# A minibinder for a DUF6879 family protein

We start with a 64-residue minibinder that lays its first helix against a DUF6879 family protein from Kutzneria chonburiensis. Every structure and effect we discuss is computed from the modelled interface, without any experiment.

The target sequence: MRSRTSRAPARDRIGVGRAVRPVPRCRSAWRLEAQPTYTVASERPKIDRWRAGEPRPTEHNAAWGDRIRAWTAEGKTIGRVRVESEPLTEYQQYQHAWTFPANSAAGEVLYLLEAATAKELGLPPQDFWVFETDGDGSAGLSVVWLNFRPDGTIIDRVLADPEEAVRLRELLVVARGRARRFKT

The starting binder: MSTPEQVLQVLRILKFLEAGSGWEGSPVRFYVGDPDSEPIDFSNPKDEAFQKLKKRVEEYLKEQ

Structure prediction before any mutation:
């Protein structure tokens, strides 16, 4: 699934305006994606179509793909470590079939981690983003918890304190080293 | 302890990454300044602490 979401005429002329937002000052963004299932209203009709056996539409996740291409065009990195259930949940099967191929084609770096390994490493059961920006030490590091209910709906987002942020960043680096890459 | 500048940067990153995600209505709670203070709910535009911080950040940015 190459960059089918990158339509050259529209992106070339309005690609900057198409993103509608300047790419923020950030060198890298890495997420721990920990929930077995996420409940996002906009995904429900997509999951229904995948469940019905439809092929992935060319435009799947196009808005995210546009933002990722803008991000990576500036030399920045964005990725995730996806903790995977054994066996995969239906949501995770949908991710593998539709979301991961589209996101990877746009330039998102995807790592897959077995849930048993996540438990062994002591990874928390909630999601977080690690942002690394221009700055020394903790001034260049921010970690944001993404807290979810068991049904996969989001509760809130909470900025980790600096000491916690350091520990979570280190833990995610270890987890990434134990994970495997989604097909490049 | 997070600075106002760091909080603003994180909010800009989240806004960029989460645009159109369906999560815009969920709370964004960050501690600013005193770690013992109540966190600011950046998802609530009427939050008084948020509005006060926003004005201070806007003034800082004009001076840059």
């Amino acid at each position: 699934m190459r960059s089918r979401t990158s339509r050259a005429p529209a992106r070339d002329r309005i690609g900057v305006g198409r993103a509608v937002r300047p790419v923020p000052r950030c060198r890298s963004a890495w997420r721990l994606e920990a929930q077995p299932t996420y409940t996002v209203a906009s995904e429900r009709p997509k999951i229904d179509r995948w469940r019905a056996g439809e092929p992935r539409p060319t435009e799947h996740n196009a808005a995210w793909g546009d933002r990722i291409r803008a991000w990576t065009a500036e030399g920045k990195t964005i990725g995730r470590v996806r903790v995977e259930s054994e066996p995969l949940t239906e949501y995770q099967q949908y991710q593998h079939a539709w979301t991961f191929p589209a996101n990877s084609a746009a330039g998102e770096v995807l790592y897959l981690l077995e849930a048993a390994t996540a438990k062994e490493l002591g990874l928390p059961p909630q999601d977080f983003w690690v942002f690394e920006t221009d700055g020394d030490g903790s001034a260049g590091l921010s970690v944001v918890w993404l807290n979810f209910r068991p049904d996969g709906t989001i509760i809130d987002r909470v900025l980790a304190d600096p000491e916690e942020a350091v520990r979570l960043r280190e833990l995610l680096v270890v987890a990434r080293g134990r994970a495997r890459r989604f097909k490049t | 302890m997070s600075t106002p500048e760091q909080v603003l940067q994180v909010l800009r990153i989240l806004k960029f990454l989460e645009a159109g995600s369906g999560w815009e209505g969920s709370p964004v709670r960050f501690y600013v300044g005193d770690p013992d203070s109540e966190p600011i709910d950046f998802s609530n535009p009427k939050d008084e602490a948020f509005q006060k911080l926003k004005k201070r950040v806007e003034e800082y940015l004009k001076e840059q």

Along that helix, the binder's Ile13, Leu14 and Leu17 meet the target's Phe131, with Leu17 also touching Trp64, Trp71 and Trp129. The binder's Phe16 lies between the target's Pro22–Pro24 loop and its Arg67 and Trp71. A binder loop then leads into a strand that hydrogen-bonds to the target's backbone at Arg157 and Leu159.

All mutations are in the binder, and each mutant is built from, and compared with, the best design so far: the incumbent.

## p.Gln9Thr + p.Val10Ile + p.Leu14His

With these helix mutations, computed binding goes down. Leu14 packs against the target's Phe131 and Val144, whereas the more polar His14 hydrogen-bonds to its Arg157. Position 10 trades the target's Leu159 for Ser142, and position 9 stays peripheral. The pose shifts, and the binder's Gln6 loses hydrogen bonds. Lost hydrophobic packing is a plausible cost, though we cannot separate the mutations.

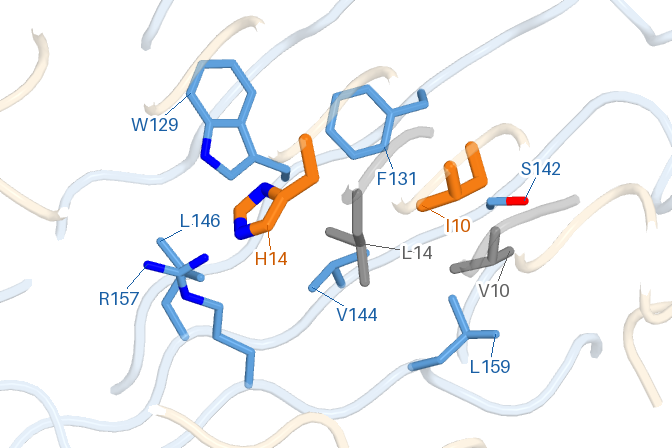
p.Val10Ile and p.Leu14His near the target's Phe131, Ser142, Val144 and Arg157, with old side chains gray, new ones orange and target residues blue. Dashes in these pictures mark polar contacts in a single prediction; the text goes by what most predictions agree on, which may be fewer bonds.

## p.Ser2Thr + p.Gln9Arg + p.Leu17Ser

Computed binding goes down sharply, and no reliable pose emerges. In the incumbent, Ser2 and Gln9 only graze the target, while Leu17 sits among its aromatic rings. A small, polar serine would leave those rings poorly covered, making it the likeliest culprit.

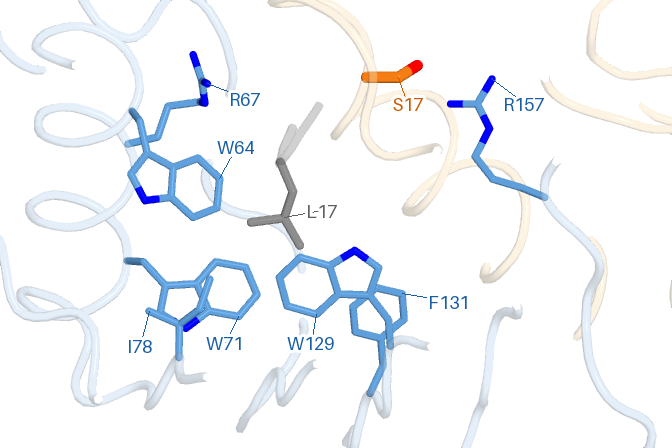
p.Leu17Ser overlaid on the incumbent's pose, among the target's Trp64, Trp71, Trp129 and Phe131.

## p.Leu17Met + p.Ser26Trp + p.Arg29Leu

Here computed binding goes far down, leaving the binder's placement uncertain. Methionine keeps position 17 hydrophobic but changes its shape. Tryptophan adds bulk where Ser26 bonds to the target's Arg157 through its backbone, and Leu29 cannot reproduce Arg29's salt bridge to the target's Asp156. Any of these could matter.

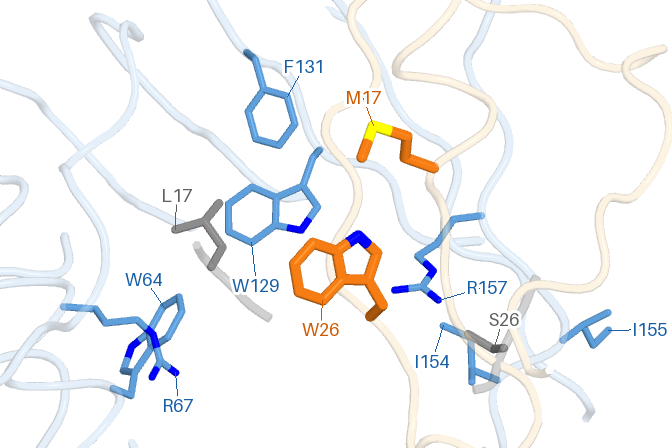
p.Leu17Met and p.Ser26Trp overlaid on the incumbent's pose, near the target's Trp129, Phe131, Ile154 and Arg157.

## p.Leu14Phe + p.Arg29Pro

Computed binding holds about level. Phe14 keeps leucine's partners and also reaches the target's Trp129, Leu146 and Arg157. Pro29, which has neither a charge nor a backbone NH, gives up the salt bridge to the target's Asp156 and the backbone bond to Leu159. Gains and losses may cancel. The starting design remains the incumbent.

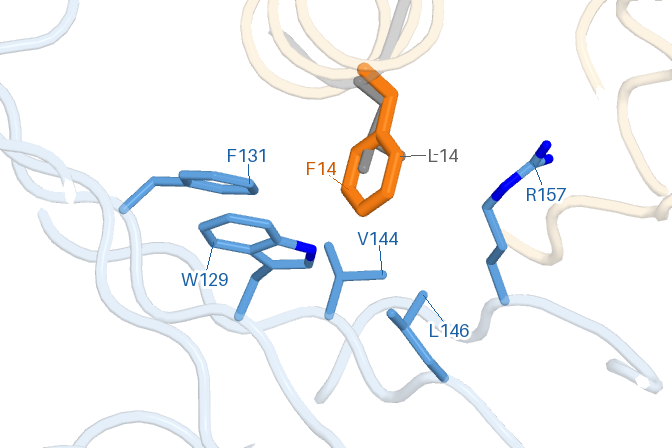
p.Leu14Phe beside the target's Trp129, Phe131, Val144, Leu146 and Arg157.

## p.Phe16Val + p.Pro27Leu

This pair sends computed binding down steeply, with no dependable pose. Valine is shorter than Phe16 and less suited to a helix, so it may struggle to reach the target's Arg67 and Trp71. Leucine removes the rigidity of Pro27, a loop residue that rests on the target's Asp156 and bonds to the backbone of Arg157.

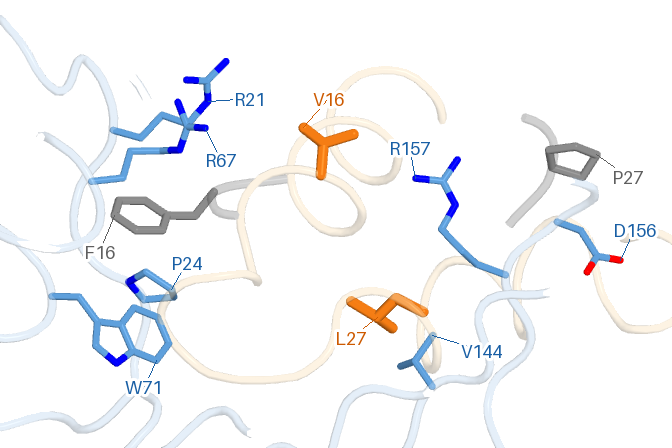
p.Phe16Val and p.Pro27Leu overlaid on the incumbent's pose, near the target's Pro24, Arg67, Trp71 and Asp156.

## p.Leu17Asn + p.Pro27Leu

Again computed binding goes down a long way, and the complex cannot be placed with confidence. Asparagine is close to leucine in size, but its polar amide is a poor match for the target's aromatic pocket. Since the binder also loses Pro27, we cannot blame either change alone.

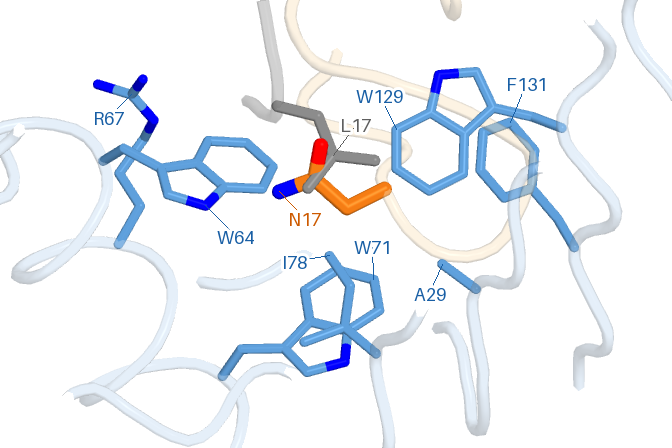
p.Leu17Asn overlaid on the incumbent's pose, facing the target's Trp64, Trp71, Trp129 and Phe131.

## p.Gly22Arg + p.Leu61Gln

Computed binding goes up, and this mutant becomes the incumbent. The binder's Gly22 has no lasting contact, but Arg22 reaches out from the loop to form a salt bridge with the target's Glu33 and pack against Tyr38, Val40 and Glu43. That acidic patch seems to outweigh the like charges of the target's nearby Arg31 and Arg80.

The pose shifts, and the binder's Tyr31 now pairs with the backbone of the target's Arg157. Position 61, in the second helix, makes no persistent contact before or after. Arg22 is therefore the likelier contributor, though it is not tested alone.

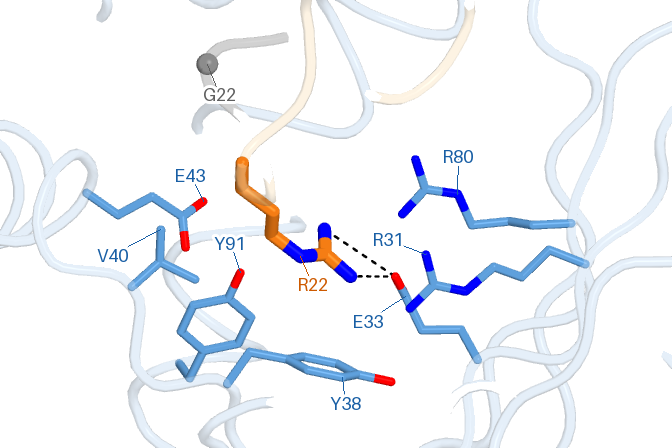
p.Gly22Arg, with the old binder overlaid on the new pose, near the target's Arg31, Glu33, Tyr38, Val40, Glu43 and Arg80.

## p.Val10Phe + p.Val28Ile

For this mutant, computed binding goes down. Val10 touches the target's Phe131 and Leu159; Phe10 keeps Leu159 but exchanges Phe131 for Ser142. Ile28 leans on the target's Arg157 just as valine does. Meanwhile the binder's Phe30 and Tyr31 lose packing, suggesting that a ring at position 10 may crowd the strand.

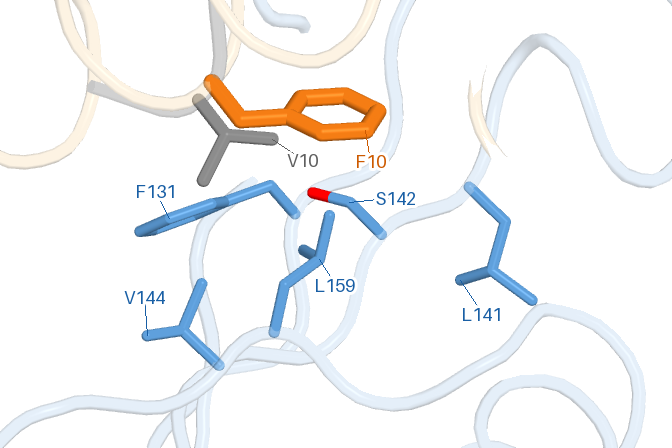
p.Val10Phe beside the target's Phe131, Ser142, Val144 and Leu159.

## p.Ser21Phe

This single mutation takes computed binding far down, and no trustworthy pose remains. The binder's Ser21 has no stable partner on the target, so lost contacts do not explain the result. Perhaps a bulky ring disturbs the loop that presents the binder's Arg22 and Trp23.

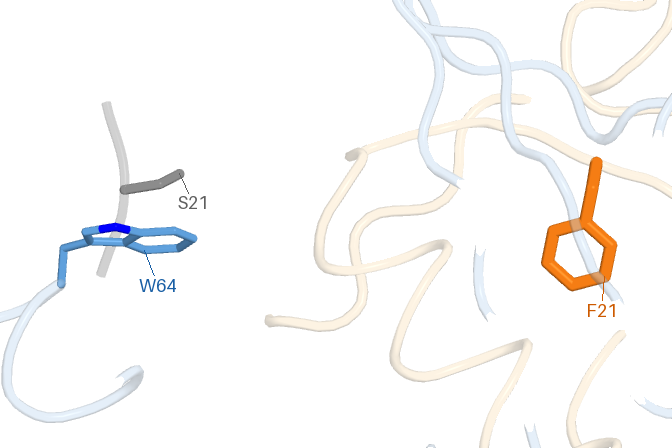
p.Ser21Phe overlaid on the incumbent's pose, near the target's Trp64.

## p.Leu17Lys + p.Ala19Val + p.Arg29Gln

Computed binding goes down heavily, with the pose unresolved. Lysine would put a charge into the aromatic pocket that Leu17 fills, probably at a high cost in lost hydration. The other sites look less exposed to harm: Ala19 only brushes the target's Arg67, and Arg29 now engages its Arg157 through backbone alone.

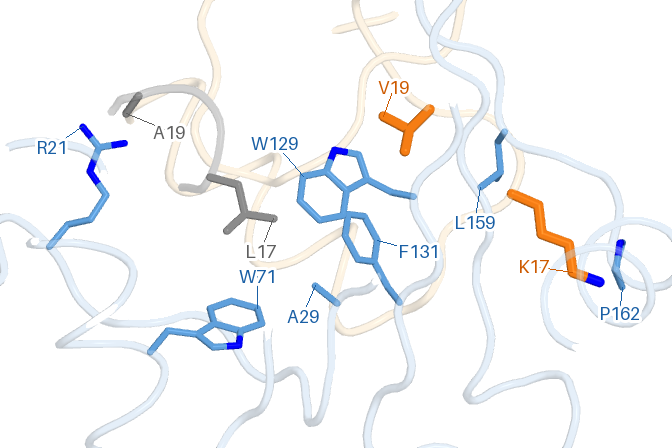
p.Leu17Lys and p.Ala19Val overlaid on the incumbent's pose, with the target's Trp71, Trp129 and Phe131.

## p.Gly20Ile + p.Pro27Phe + p.Val28Glu

These loop mutations bring computed binding down severely and yield no convincing pose. Gly20 and Pro27 have little contact with the target in the incumbent, but glycine and proline often set a loop's shape, which large replacements could upset. Glu28 also puts a charge where valine packs against the target's Arg157.

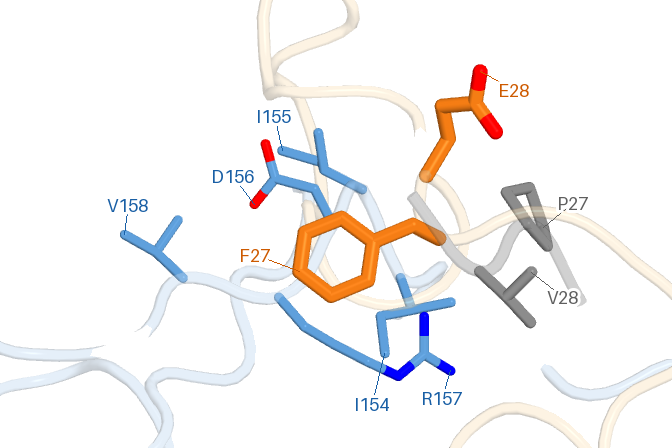
p.Pro27Phe and p.Val28Glu overlaid on the incumbent's pose, along the target's Ile154 to Val158.

## p.Leu17Glu + p.Val28Ala

Down goes computed binding, by a wide margin, and the binder finds no settled position. Glu17 would bury a carboxylate among the target's aromatic rings, while Ala28 offers less surface to its Arg157. The buried charge seems the greater liability.

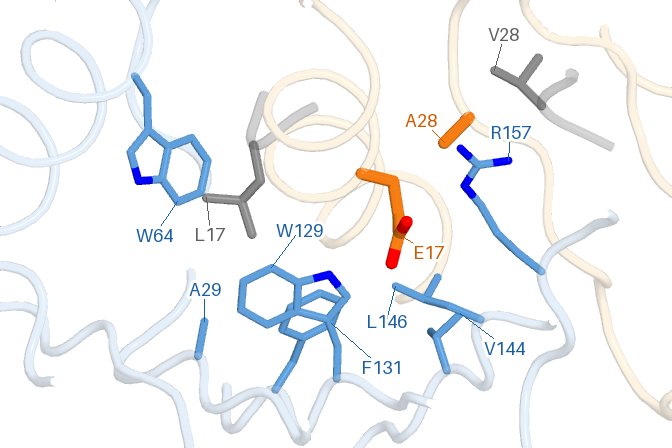
p.Leu17Glu and p.Val28Ala overlaid on the incumbent's pose, near the target's Trp64, Trp129, Phe131 and Arg157.

## p.Phe16Glu

Computed binding goes up, and we carry this mutation forward. Glu16 gives up phenylalanine's packing against the target's Arg21, Val23 and Pro24. It keeps the contacts with Arg67 and Trp71, however, and adds a salt bridge to Arg67. As the pose shifts, the binder's Glu5 also pairs with the target's Arg21.

Why should a charge suit this site? Position 16 sits at the pocket's rim beside an arginine, where a long acidic side chain can plausibly pack along its stem and pair at its tip. Valine, tried earlier in combination, offers neither that reach nor that charge.

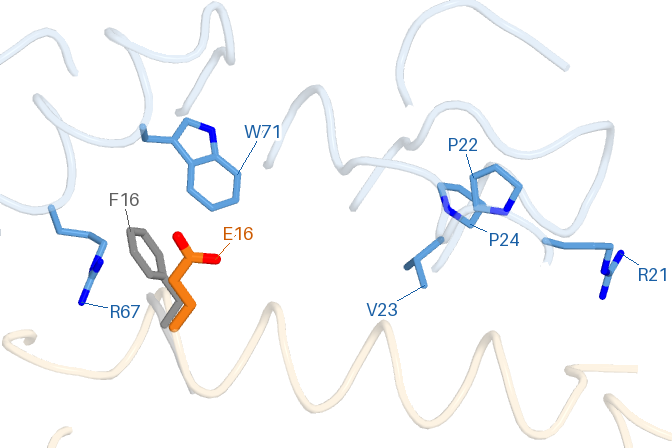
p.Phe16Glu between the target's Arg21–Pro24 loop and its Arg67 and Trp71.

## p.Leu17Glu + p.Arg29Tyr

The result is a large step down in computed binding. This time we have a pose, although a shifted one. Glu17 forms a salt bridge with the target's Lys76 and still touches Phe131, but loses leucine's packing on Trp71 and Trp129. Tyr29 preserves the backbone bond to the target's Arg157. The new ion pair apparently cannot repay the lost packing.

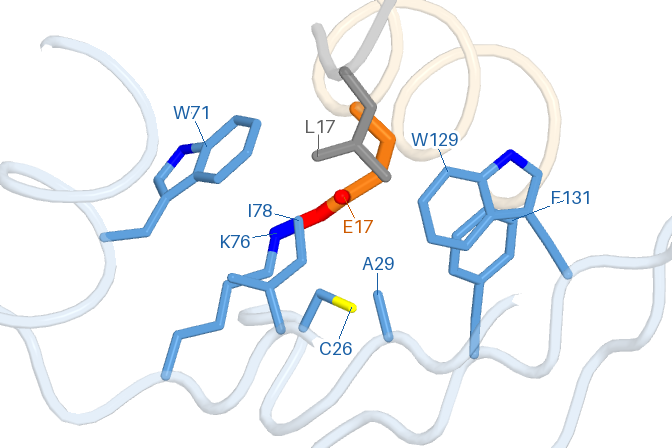
p.Leu17Glu near the target's Trp71, Lys76, Trp129 and Phe131.

## p.Glu5Leu + p.Gln9Ala + p.Val28His

Together these send computed binding up, giving us a new incumbent. Leu5 abandons the salt bridge to the target's Arg21 and packs along Arg21, Pro22, Val23 and Pro24. Ala9 rests against Pro24, replacing glutamine's hydrogen bond to that residue's backbone. His28, like valine, only skims the target's Arg157.

Elsewhere, the binder's Glu16 gains a hydrogen bond to the target's Trp71. Nonpolar side chains seem to suit the proline-rich target loop, although the credit belongs to the set.

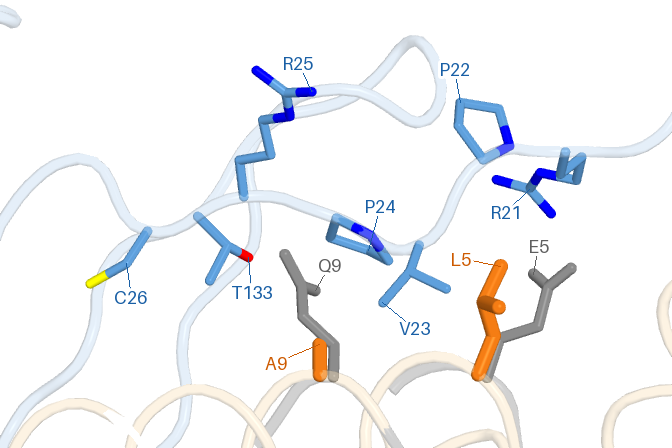
p.Glu5Leu and p.Gln9Ala against the target's Arg21, Pro22, Val23 and Pro24.

## p.Ser26Glu + p.Phe42Tyr

Computed binding goes up, and both mutations stay. The binder's Ser26 hydrogen-bonds to the target's Arg157; the longer Glu26 instead packs against Val40 and Ile154 and bonds to the backbone of Ala41. The binder's Tyr42 keeps phenylalanine's packing on Arg157 and adds a hydrogen bond, plausibly taking over serine's role. The binder's Arg22 also gains a salt bridge to the target's Glu43.

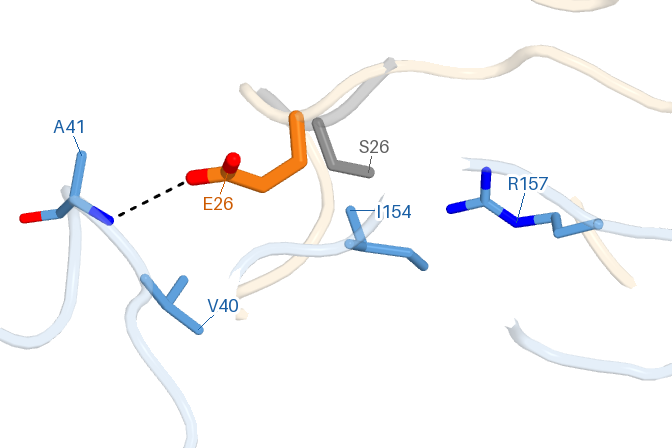
p.Ser26Glu near the target's Val40, Ala41, Ile154 and Arg157.

## The resulting design

That last mutant is our best design, with a confidently modelled interface and computed binding far above the start. It carries p.Glu5Leu + p.Gln9Ala + p.Phe16Glu + p.Gly22Arg + p.Ser26Glu + p.Val28His + p.Phe42Tyr + p.Leu61Gln. In this model the second helix participates too, with the binder's Tyr60 and Gln61 hydrogen-bonding to the target's Arg21.

Its sequence: MSTPLQVLAVLRILKELEAGSRWEGEPHRFYVGDPDSEPIDYSNPKDEAFQKLKKRVEEYQKEQ

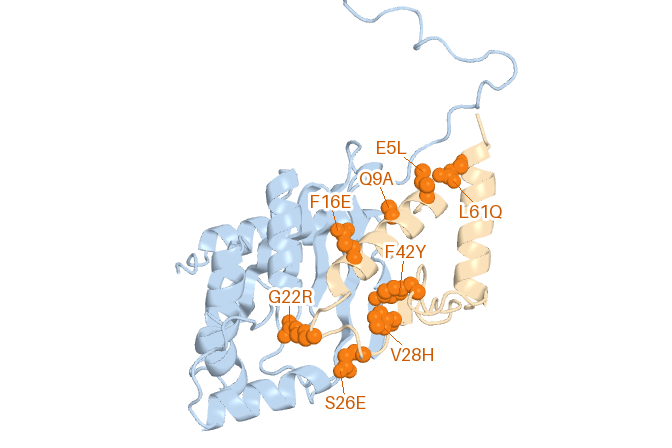
The final complex, with the target pale blue, the binder pale orange and side chains that differ from the start as orange spheres.

## What this target wants

The predictions favor a hydrophobic helix face, with the binder's Val10, Ile13 and Leu14 on the target's Phe131, and Leu17 in its aromatic pocket. Every mutant replacing Leu17 fares far worse, though each carries other changes too. They also favor a binder strand, residues 29 to 31, paired with the target's backbone at Arg157 and Leu159.

Around that core, the preferred side chains match their surroundings: nonpolar ones at binder positions 5 and 9 for the target's proline-rich loop, glutamate at 16 beside Arg67, and arginine at 22 for Glu33 and Glu43. Glutamate at binder position 26 reaches the target's Ala41 backbone, and tyrosine at 42 engages Arg157. Of these gains, only Glu16 is isolated.

The predictions argue against polar or charged residues at binder position 17 and a bulky ring at 21. More tentatively, they discourage enlarging Val10, making Leu14 polar, or replacing Gly20 and Pro27, since a loop residue may matter even when it hardly touches the target.